# Side-chain substitutions in a nanobody against a heavy-metal-associated domain

The surface this nanobody covers is one face of a helix, the loop after it and a short terminal strand. The target is a heavy-metal-associated domain-containing protein from Bacillota, and the sequence shown may be just one domain of it.

Target sequence: MTKVYLLKGLDCPNCSAKIEKEVGELDGVTSSTVNLMNQTLTVQAGTSVATSLLDTVTTIVHSHEPDVEVS

Starting nanobody (VHH): QVQLQESGGGLVQPGGSLRLSCAASGSSISDYLMGWYRQPPGKQREWVATINSEGITLYADSVKGRFAISRDNAKNTVYLQMNDLKPEDTAVYYCNAYSESSNSWGQGTQVTVSS

Structure prediction before any mutation:
Amino acid sequence: MTKVYLLKGLDCPNCSAKIEKEVGELDGVTSSTVNLMNQTLTVQAGTSVATSLLDTVTTIVHSHEPDVEVS
Amino acid sequence: QVQLQESGGGLVQPGGSLRLSCAASGSSISDYLMGWYRQPPGKQREWVATINSEGITLYADSVKGRFAISRDNAKNTVYLQMNDLKPEDTAVYYCNAYSESSNSWGQGTQVTVSS
Repeated sequence: MTKVYLLKGLDCPNCSAKIEKEVGELDGVTSSTVNLMNQTLTVQAGTSVATSLLDTVTTIVHSHEPDVEVS
Repeated sequence: QVQLQESGGGLVQPGGSLRLSCAASGSSISDYLMGWYRQPPGKQREWVATINSEGITLYADSVKGRFAISRDNAKNTVYLQMNDLKPEDTAVYYCNAYSESSNSWGQGTQVTVSS
């Protein structure tokens, strides 16, 4: 399945690379792509996606950019 | 909106323990993603721990096994139990409350670990 998150306020290329890498390392995630032009994170995941994926993604984003709004 | 006040910081020797509290007011934190961050001297603020509305926790690698985040929704309070403290844990610790409509920060409590 594919989930797209809006990362309002994300404007740091180094932070974006770290977010992309760390989300891609989550169990059940097959791809993770940050697009700074659209401020989006696109996640492709298998059928074993964790129940709290939004909260986990939010935690990862906030660990690098705590003021970004994730939706 | 929610207002946050941290307490429980102080001076402690290496290997010691402290328990931080984050008292929330203005709104219930029951549906909030709650977190602790810290800012070491001369460094950027860094993430420490997060607890979601269902009680699921995540920790930075540097604190796993030593720190424990918890929440008590009835008291509208979040805690950080810090054990086996090290000099590198010295920082101002901030509480954070996040939801889709709100992102609130406390004013911080100083933790100093020195030999």

All structures and binding outcomes here are computed, with no laboratory measurement behind them. Residues are numbered sequentially along each chain, without an antibody numbering scheme.

At the outset, the nanobody's Leu33, Trp47, Thr50, Asn52 and Leu58 lie along the target helix, between Asp55 and Ser63. Its Tyr37, Asn103 and Trp105 gather around target Pro66, while its Tyr98 reaches from helix to strand. Substitutions are always in the nanobody, and each variant is compared with the parent sequence, the best design up to that point.

## 1. Thr50Val and Leu58Ser

With Thr50Val and Leu58Ser together, computed binding goes down sharply. In the parent, both CDR2 residues rest against target Thr59, and Leu58 also covers Thr56. The variant cannot be placed reliably, so its contacts are unknown. Valine removes a hydroxyl and serine gives up most of a hydrophobic side chain; either could be responsible.

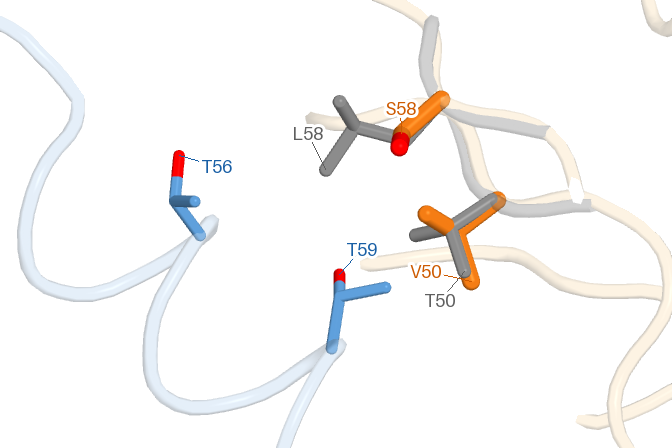
Thr50Val and Leu58Ser laid onto the parent's pose near target Thr56 and Thr59, with old side chains gray, new ones orange and target residues blue. Each close-up shows one of several predicted models, with close polar atoms joined by dashes; only those that persist from model to model count as bonds in the text.

## 2. Asn52Gly and Ile56Met

Pairing Asn52Gly with Ile56Met in CDR2 improves the modelled interface. Asn52 loses its hydrogen bond to target Asp55, which the glycine only grazes. Meanwhile, Met56 settles against Asp55, where isoleucine merely brushed target Ser52. Nanobody Tyr37 also loses contact with target His62.

The flexible methionine may use room that glycine frees, though neither substitution can be credited separately. Both enter the parent sequence.

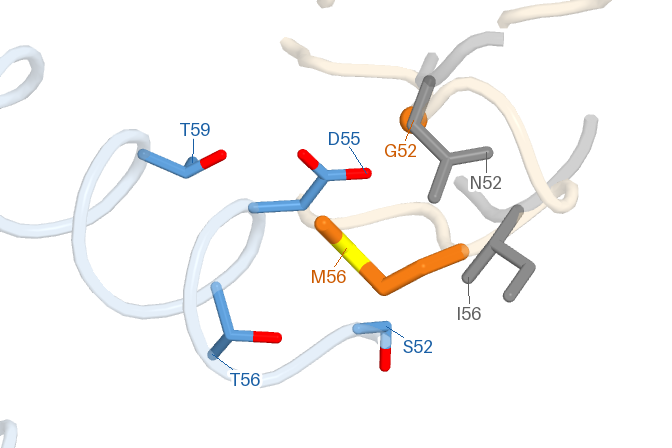
Asn52Gly and Ile56Met, shown with target Ser52, Asp55, Thr56 and Thr59.

## 3. Leu58Arg

Predicted affinity is lower with Leu58Arg. Arginine still lies against target Thr56 and Thr59; nanobody Tyr37 even regains target His62, and nanobody Thr50 forms a hydrogen bond to Thr59. However, Met56 comes away from target Asp55. That loss, or the cost of bringing a charge onto an uncharged patch, may outweigh the gains. Leucine stays.

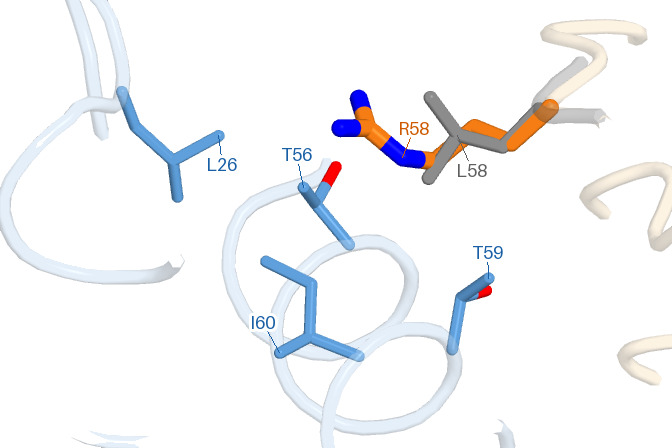
Leu58Arg beside target Leu26, Thr56, Thr59 and Ile60.

## 4. Glu100Pro

Glu100Pro leaves computed binding essentially unchanged. This CDR3 position makes only glancing contact with target Glu69, whether as glutamate or proline. Removing a negative charge and restricting the backbone seem to matter little this far toward the edge of the interface. The parent keeps its glutamate.

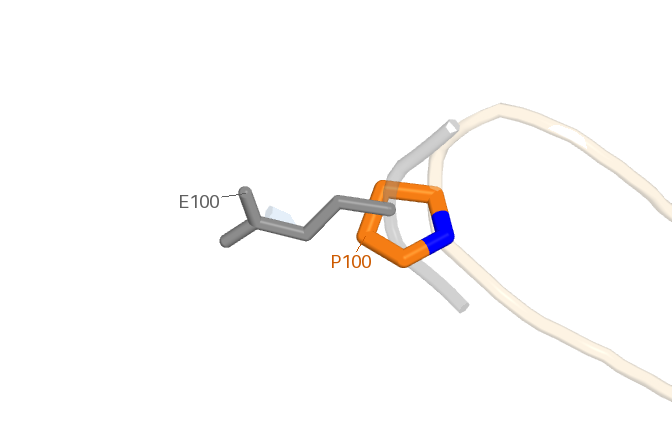
Glu100Pro, with no target residue near enough to be drawn.

## 5. Glu54Ser and Tyr98Asn

The variant carrying Glu54Ser and Tyr98Asn underperforms badly in silico, and no dependable complex emerges. In the parent, Glu54 in CDR2 hardly reaches target Thr51. Tyr98 in CDR3 does much more, lying against target Thr58 and His62 and hydrogen bonding to the backbone of Val70. Asparagine has neither the ring nor the reach, making it the likelier cause, although the pairing leaves that unproven.

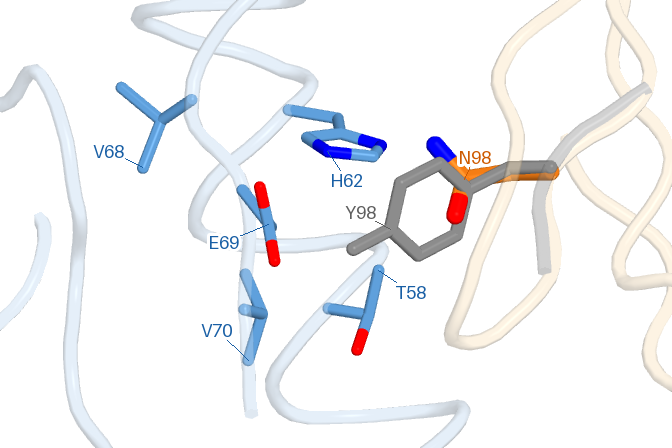
Tyr98Asn superimposed on the parent's pose, among target Thr58, His62 and Val70.

## 6. Glu54Lys

Reversing a charge with Glu54Lys makes no appreciable difference to predicted affinity. The glutamate's faint contact with target Thr51 disappears, and lysine finds no lasting partner. The position appears to contribute little, which strengthens the suspicion against Tyr98Asn in variant 5. The lysine is not carried forward.

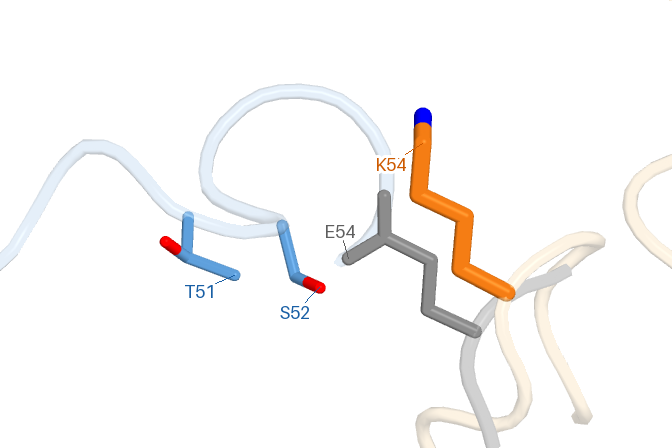
Glu54Lys near target Thr51 and Ser52.

## 7. Ser53Thr and Tyr98Arg

Combining Ser53Thr with Tyr98Arg makes the modelled interface deteriorate severely, leaving the binding mode unresolved. The parent's Ser53, in CDR2, only skims target Asp55, and threonine adds a branch next to the backbone there. Arginine at 98 is long and can donate hydrogen bonds, but is probably a poor stand-in for an aromatic ring against target Thr58 and His62. The two effects cannot be separated.

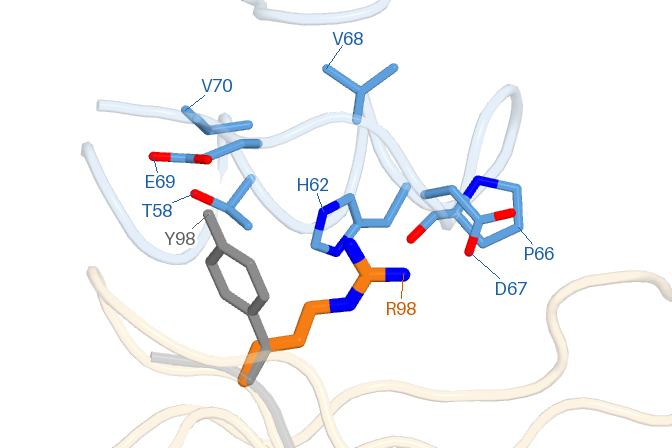
Tyr98Arg laid onto the parent's pose, with target Thr58, His62 and the stretch from Pro66 to Val70.

## 8. Leu33Phe and Ser53Leu

Leu33Phe and Ser53Leu together are expected to hurt binding greatly, and the nanobody has no well-defined placement. Leu33 in CDR1 normally fits against target Asp55 and Thr58, where a larger, rigid ring could crowd the helix. Leucine at 53 replaces a small polar group with hydrocarbon near the Asp55 carboxylate. Either change could be costly.

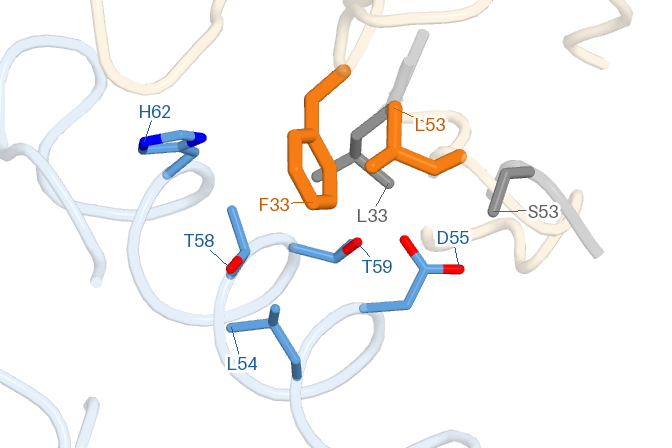
Leu33Phe and Ser53Leu, shown with target Leu54, Asp55, Thr58, Thr59 and His62.

## 9. Leu33Ser

On its own, Leu33Ser sends computed binding far down. No trustworthy complex is available to inspect, but serine is presumably too short and polar to replace leucine against target Asp55 and Thr58. Here the loss belongs to a single substitution, and it suggests that this part of the helix needs hydrophobic cover.

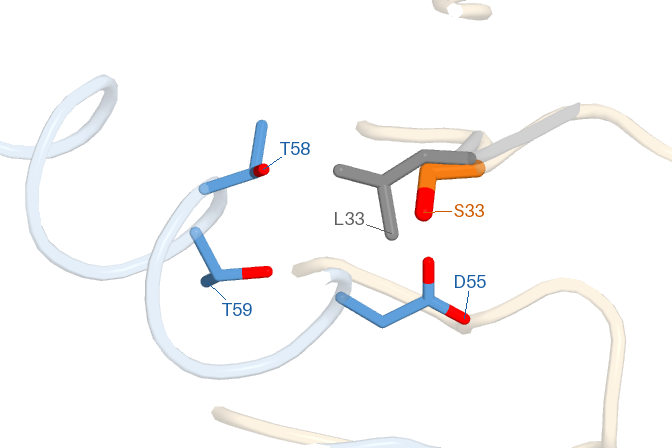
Leu33Ser placed on the parent's pose, facing target Asp55, Thr58 and Thr59.

## 10. Thr50Pro

Predicted affinity is much lower with Thr50Pro, and the nanobody's position becomes uncertain. Thr50 sits against target Thr59 in the parent. Proline removes both the hydroxyl and the backbone amide hydrogen, and could distort the start of CDR2. Valine in variant 1 also lacked the hydroxyl, but neither result establishes that this group is what matters.

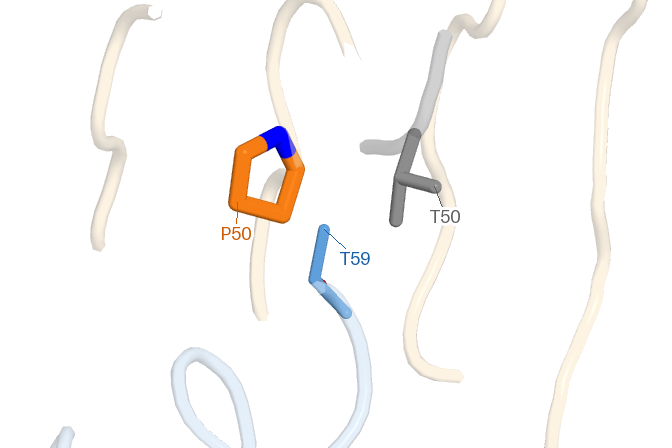
Thr50Pro opposite target Thr59.

## 11. Asn103Ala

Asn103Ala underperforms the parent in silico. The CDR3 asparagine lightly touches target Pro66 and Asp67 in the current parent, whereas alanine keeps no persistent contact. So light a touch hardly explains the result. In the starting design, though, Asn103 hydrogen bonds to the Pro66 backbone, and alanine may forfeit that option. Asparagine is retained.

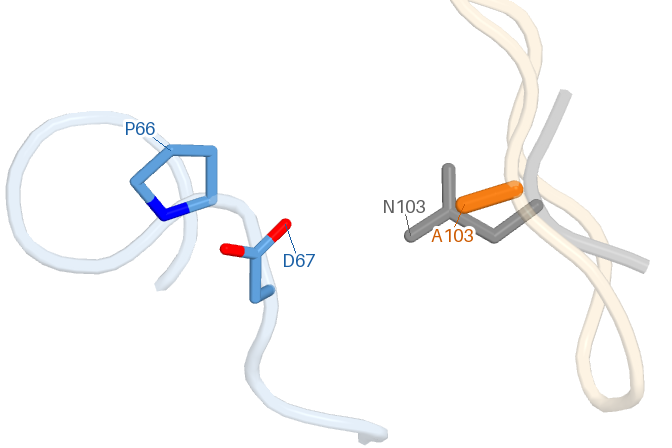
Asn103Ala next to target Pro66 and Asp67.

## 12. Ser53Phe

With Ser53Phe, the modelled interface deteriorates drastically, and no convincing arrangement of the two proteins is found. Serine's contact with target Asp55 is marginal, so losing it seems an insufficient explanation. More likely, a rigid, nonpolar ring is hard to accommodate beside the carboxylate, a reading also compatible with leucine in variant 8.

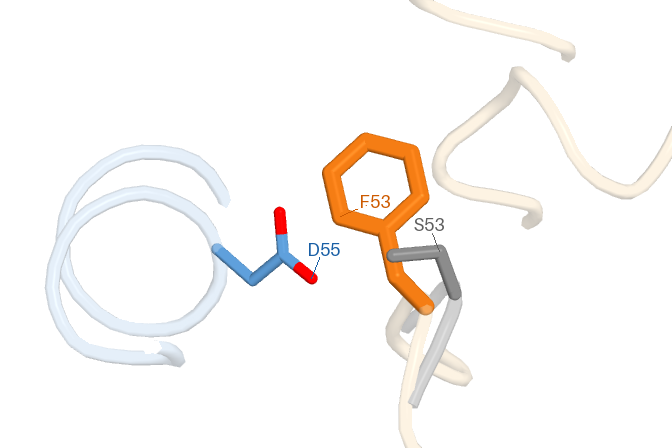
Ser53Phe overlaid on the parent's pose beside target Asp55.

## 13. Glu54Asp and Leu58Val

Computed binding goes down when Glu54Asp accompanies Leu58Val. Asp54 brings its negative charge close to target Asp55, and the shorter Val58 keeps target Thr59 but no longer reaches Thr56. Nanobody Met56 also loses Asp55, while framework Arg45 gains a salt bridge to target Asp67. Repulsion and reduced coverage of the helix could both contribute, and the new bridge apparently does not compensate. Neither substitution is kept.

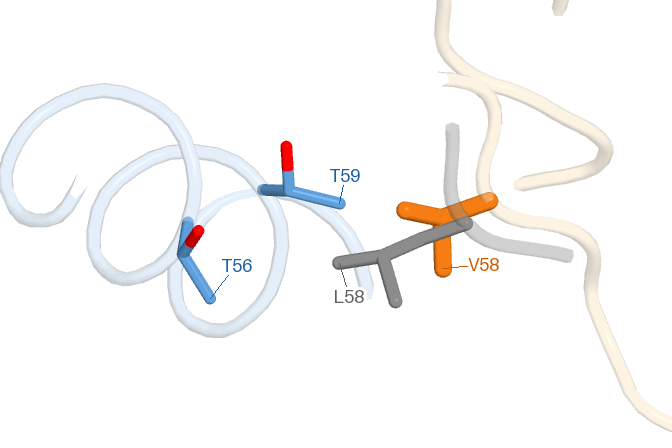
Leu58Val with target Thr56 and Thr59.

## 14. Ser53Arg

Ser53Arg raises predicted affinity. Where serine scarcely met target Asp55, arginine forms a salt bridge with it, along with a hydrogen bond involving the backbone. Nearby, nanobody Met56 gains contact with target Thr56 as Leu58 gives it up.

Size alone therefore seems not to be the trouble with phenylalanine at 53. Arginine is also large, but it can bend and offers the carboxylate a complementary charge. It joins the parent sequence.

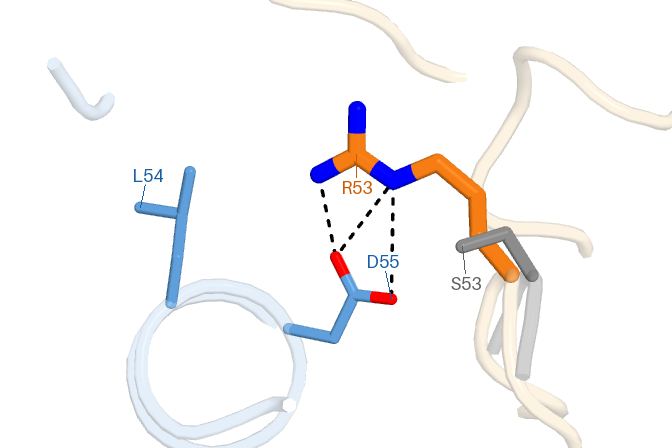
Ser53Arg alongside target Leu54 and Asp55.

## 15. Gly52Lys

Gly52Lys is expected to hurt binding severely, and the model settles on no reliable complex. Glycine sits at the fringe of target Asp55, so a lysine might seem well placed. However, nanobody Arg53 and Met56 already engage that residue. The earlier asparagine fitted here, but a longer, charged chain may crowd these neighbours or disturb the CDR2 backbone. Glycine stays.

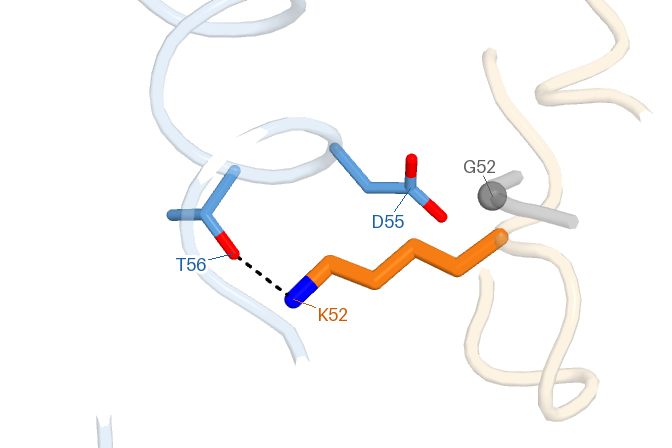
Gly52Lys near target Asp55 and Thr56.

## 16. Leu58His and Tyr98Leu

The modelled interface deteriorates greatly with Leu58His and Tyr98Leu, to the point that new contacts cannot be assigned. Histidine puts a polar ring where leucine meets target Thr59. Leucine at 98 retains hydrophobic character for target Thr58 and His62, but has no hydroxyl to offer the Val70 backbone. Both are plausible liabilities, and their shares are unknown.

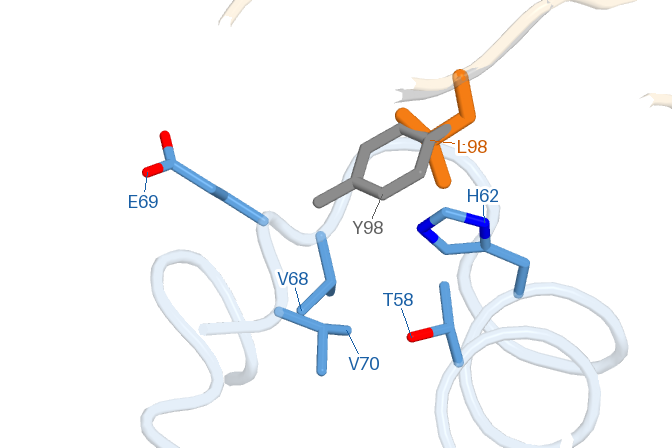
Tyr98Leu set onto the parent's pose, with target Thr58, His62 and Val70.

## 17. Leu58Met

The Leu58Met variant outperforms its parent in silico. Leucine by now rests only on target Thr59, whereas methionine keeps that contact, recovers Thr56 and extends to Ile60. A long, flexible, uncharged side chain seems to suit this patch: serine and valine are shorter, histidine is stiffer and polar, and arginine has length but brings a charge. Met58 is carried forward.

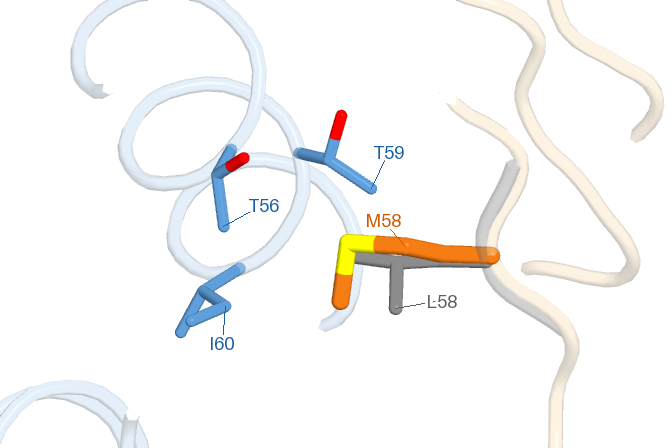
Leu58Met against target Thr56, Thr59 and Ile60.

## 18. Leu33Tyr and Tyr98Arg

Predicted affinity falls steeply with Leu33Tyr and Tyr98Arg, and the docking geometry is left undetermined. Tyrosine may be too bulky for leucine's place against target Asp55 and Thr58, while arginine again removes the ring that spans helix and strand. Both parent residues touch Thr58, so that spot may be disturbed from two sides. Neither substitution is isolated, and neither is kept.

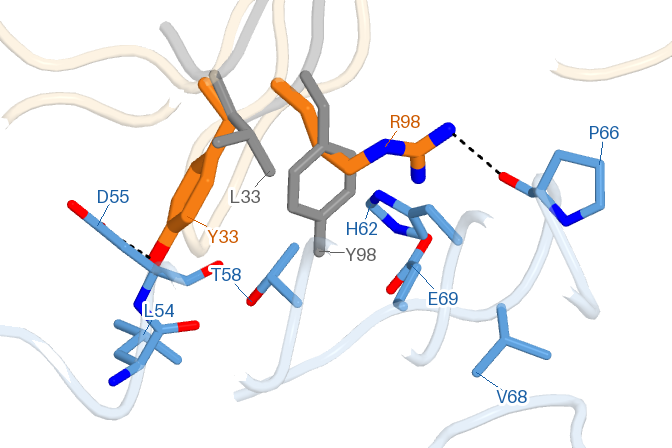
Leu33Tyr and Tyr98Arg, with target Asp55, Thr58, His62 and Pro66 among the surrounding residues.

## The resulting design

The best design overall is variant 17, carrying Asn52Gly, Ser53Arg, Ile56Met and Leu58Met, all in CDR2. Its computed binding is far above that of the starting nanobody, and its interface is predicted with confidence.

Final nanobody: QVQLQESGGGLVQPGGSLRLSCAASGSSISDYLMGWYRQPPGKQREWVATIGREGMTMYADSVKGRFAISRDNAKNTVYLQMNDLKPEDTAVYYCNAYSESSNSWGQGTQVTVSS

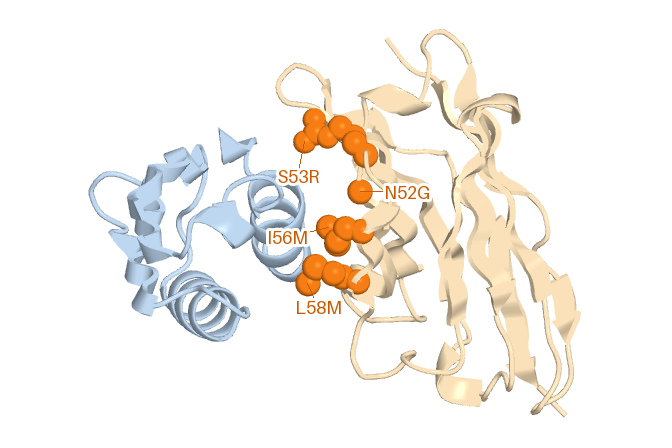
The whole final complex, with the target pale blue, the nanobody pale orange and side chains that differ from the start as orange spheres.

## What this target wants from a binder

Along the helix, the predictions favor a flexible positive side chain, Arg53, paired with target Asp55, and pliable hydrophobic cover beside it. Nanobody Met56 lies over target Asp55 and Thr56, and Met58 over Thr56, Thr59 and Ile60. Glycine is favored at 52, although its benefit is seen only together with Met56.

They also favor keeping the nanobody's medium-sized aliphatic Leu33 against target Asp55 and Thr58, and its small Thr50 against Thr59. Tyr98 supplies a ring for target Thr58 and His62 and a hydrogen bond to the Val70 backbone. Every variant replacing it is predicted to bind far worse, though each carries a second substitution. Asn103 provides an amide that hydrogen bonds to the backbone of target Pro66 in the final model. Among framework residues, Trp47 covers target Thr59 and Ser63, and Tyr37 and Trp105 meet Pro66, but these aromatics are never varied.

The predictions argue against serine at nanobody position 33, proline at 50, lysine at 52, phenylalanine at 53, arginine at 58 and alanine at 103. With less certainty, because the evidence comes from paired substitutions, they also disfavor aromatics at 33, short side chains at 58 and an acidic group close to target Asp55. Lysine at 54 and proline at 100 are tolerated at the rim of the interface, with no predicted gain.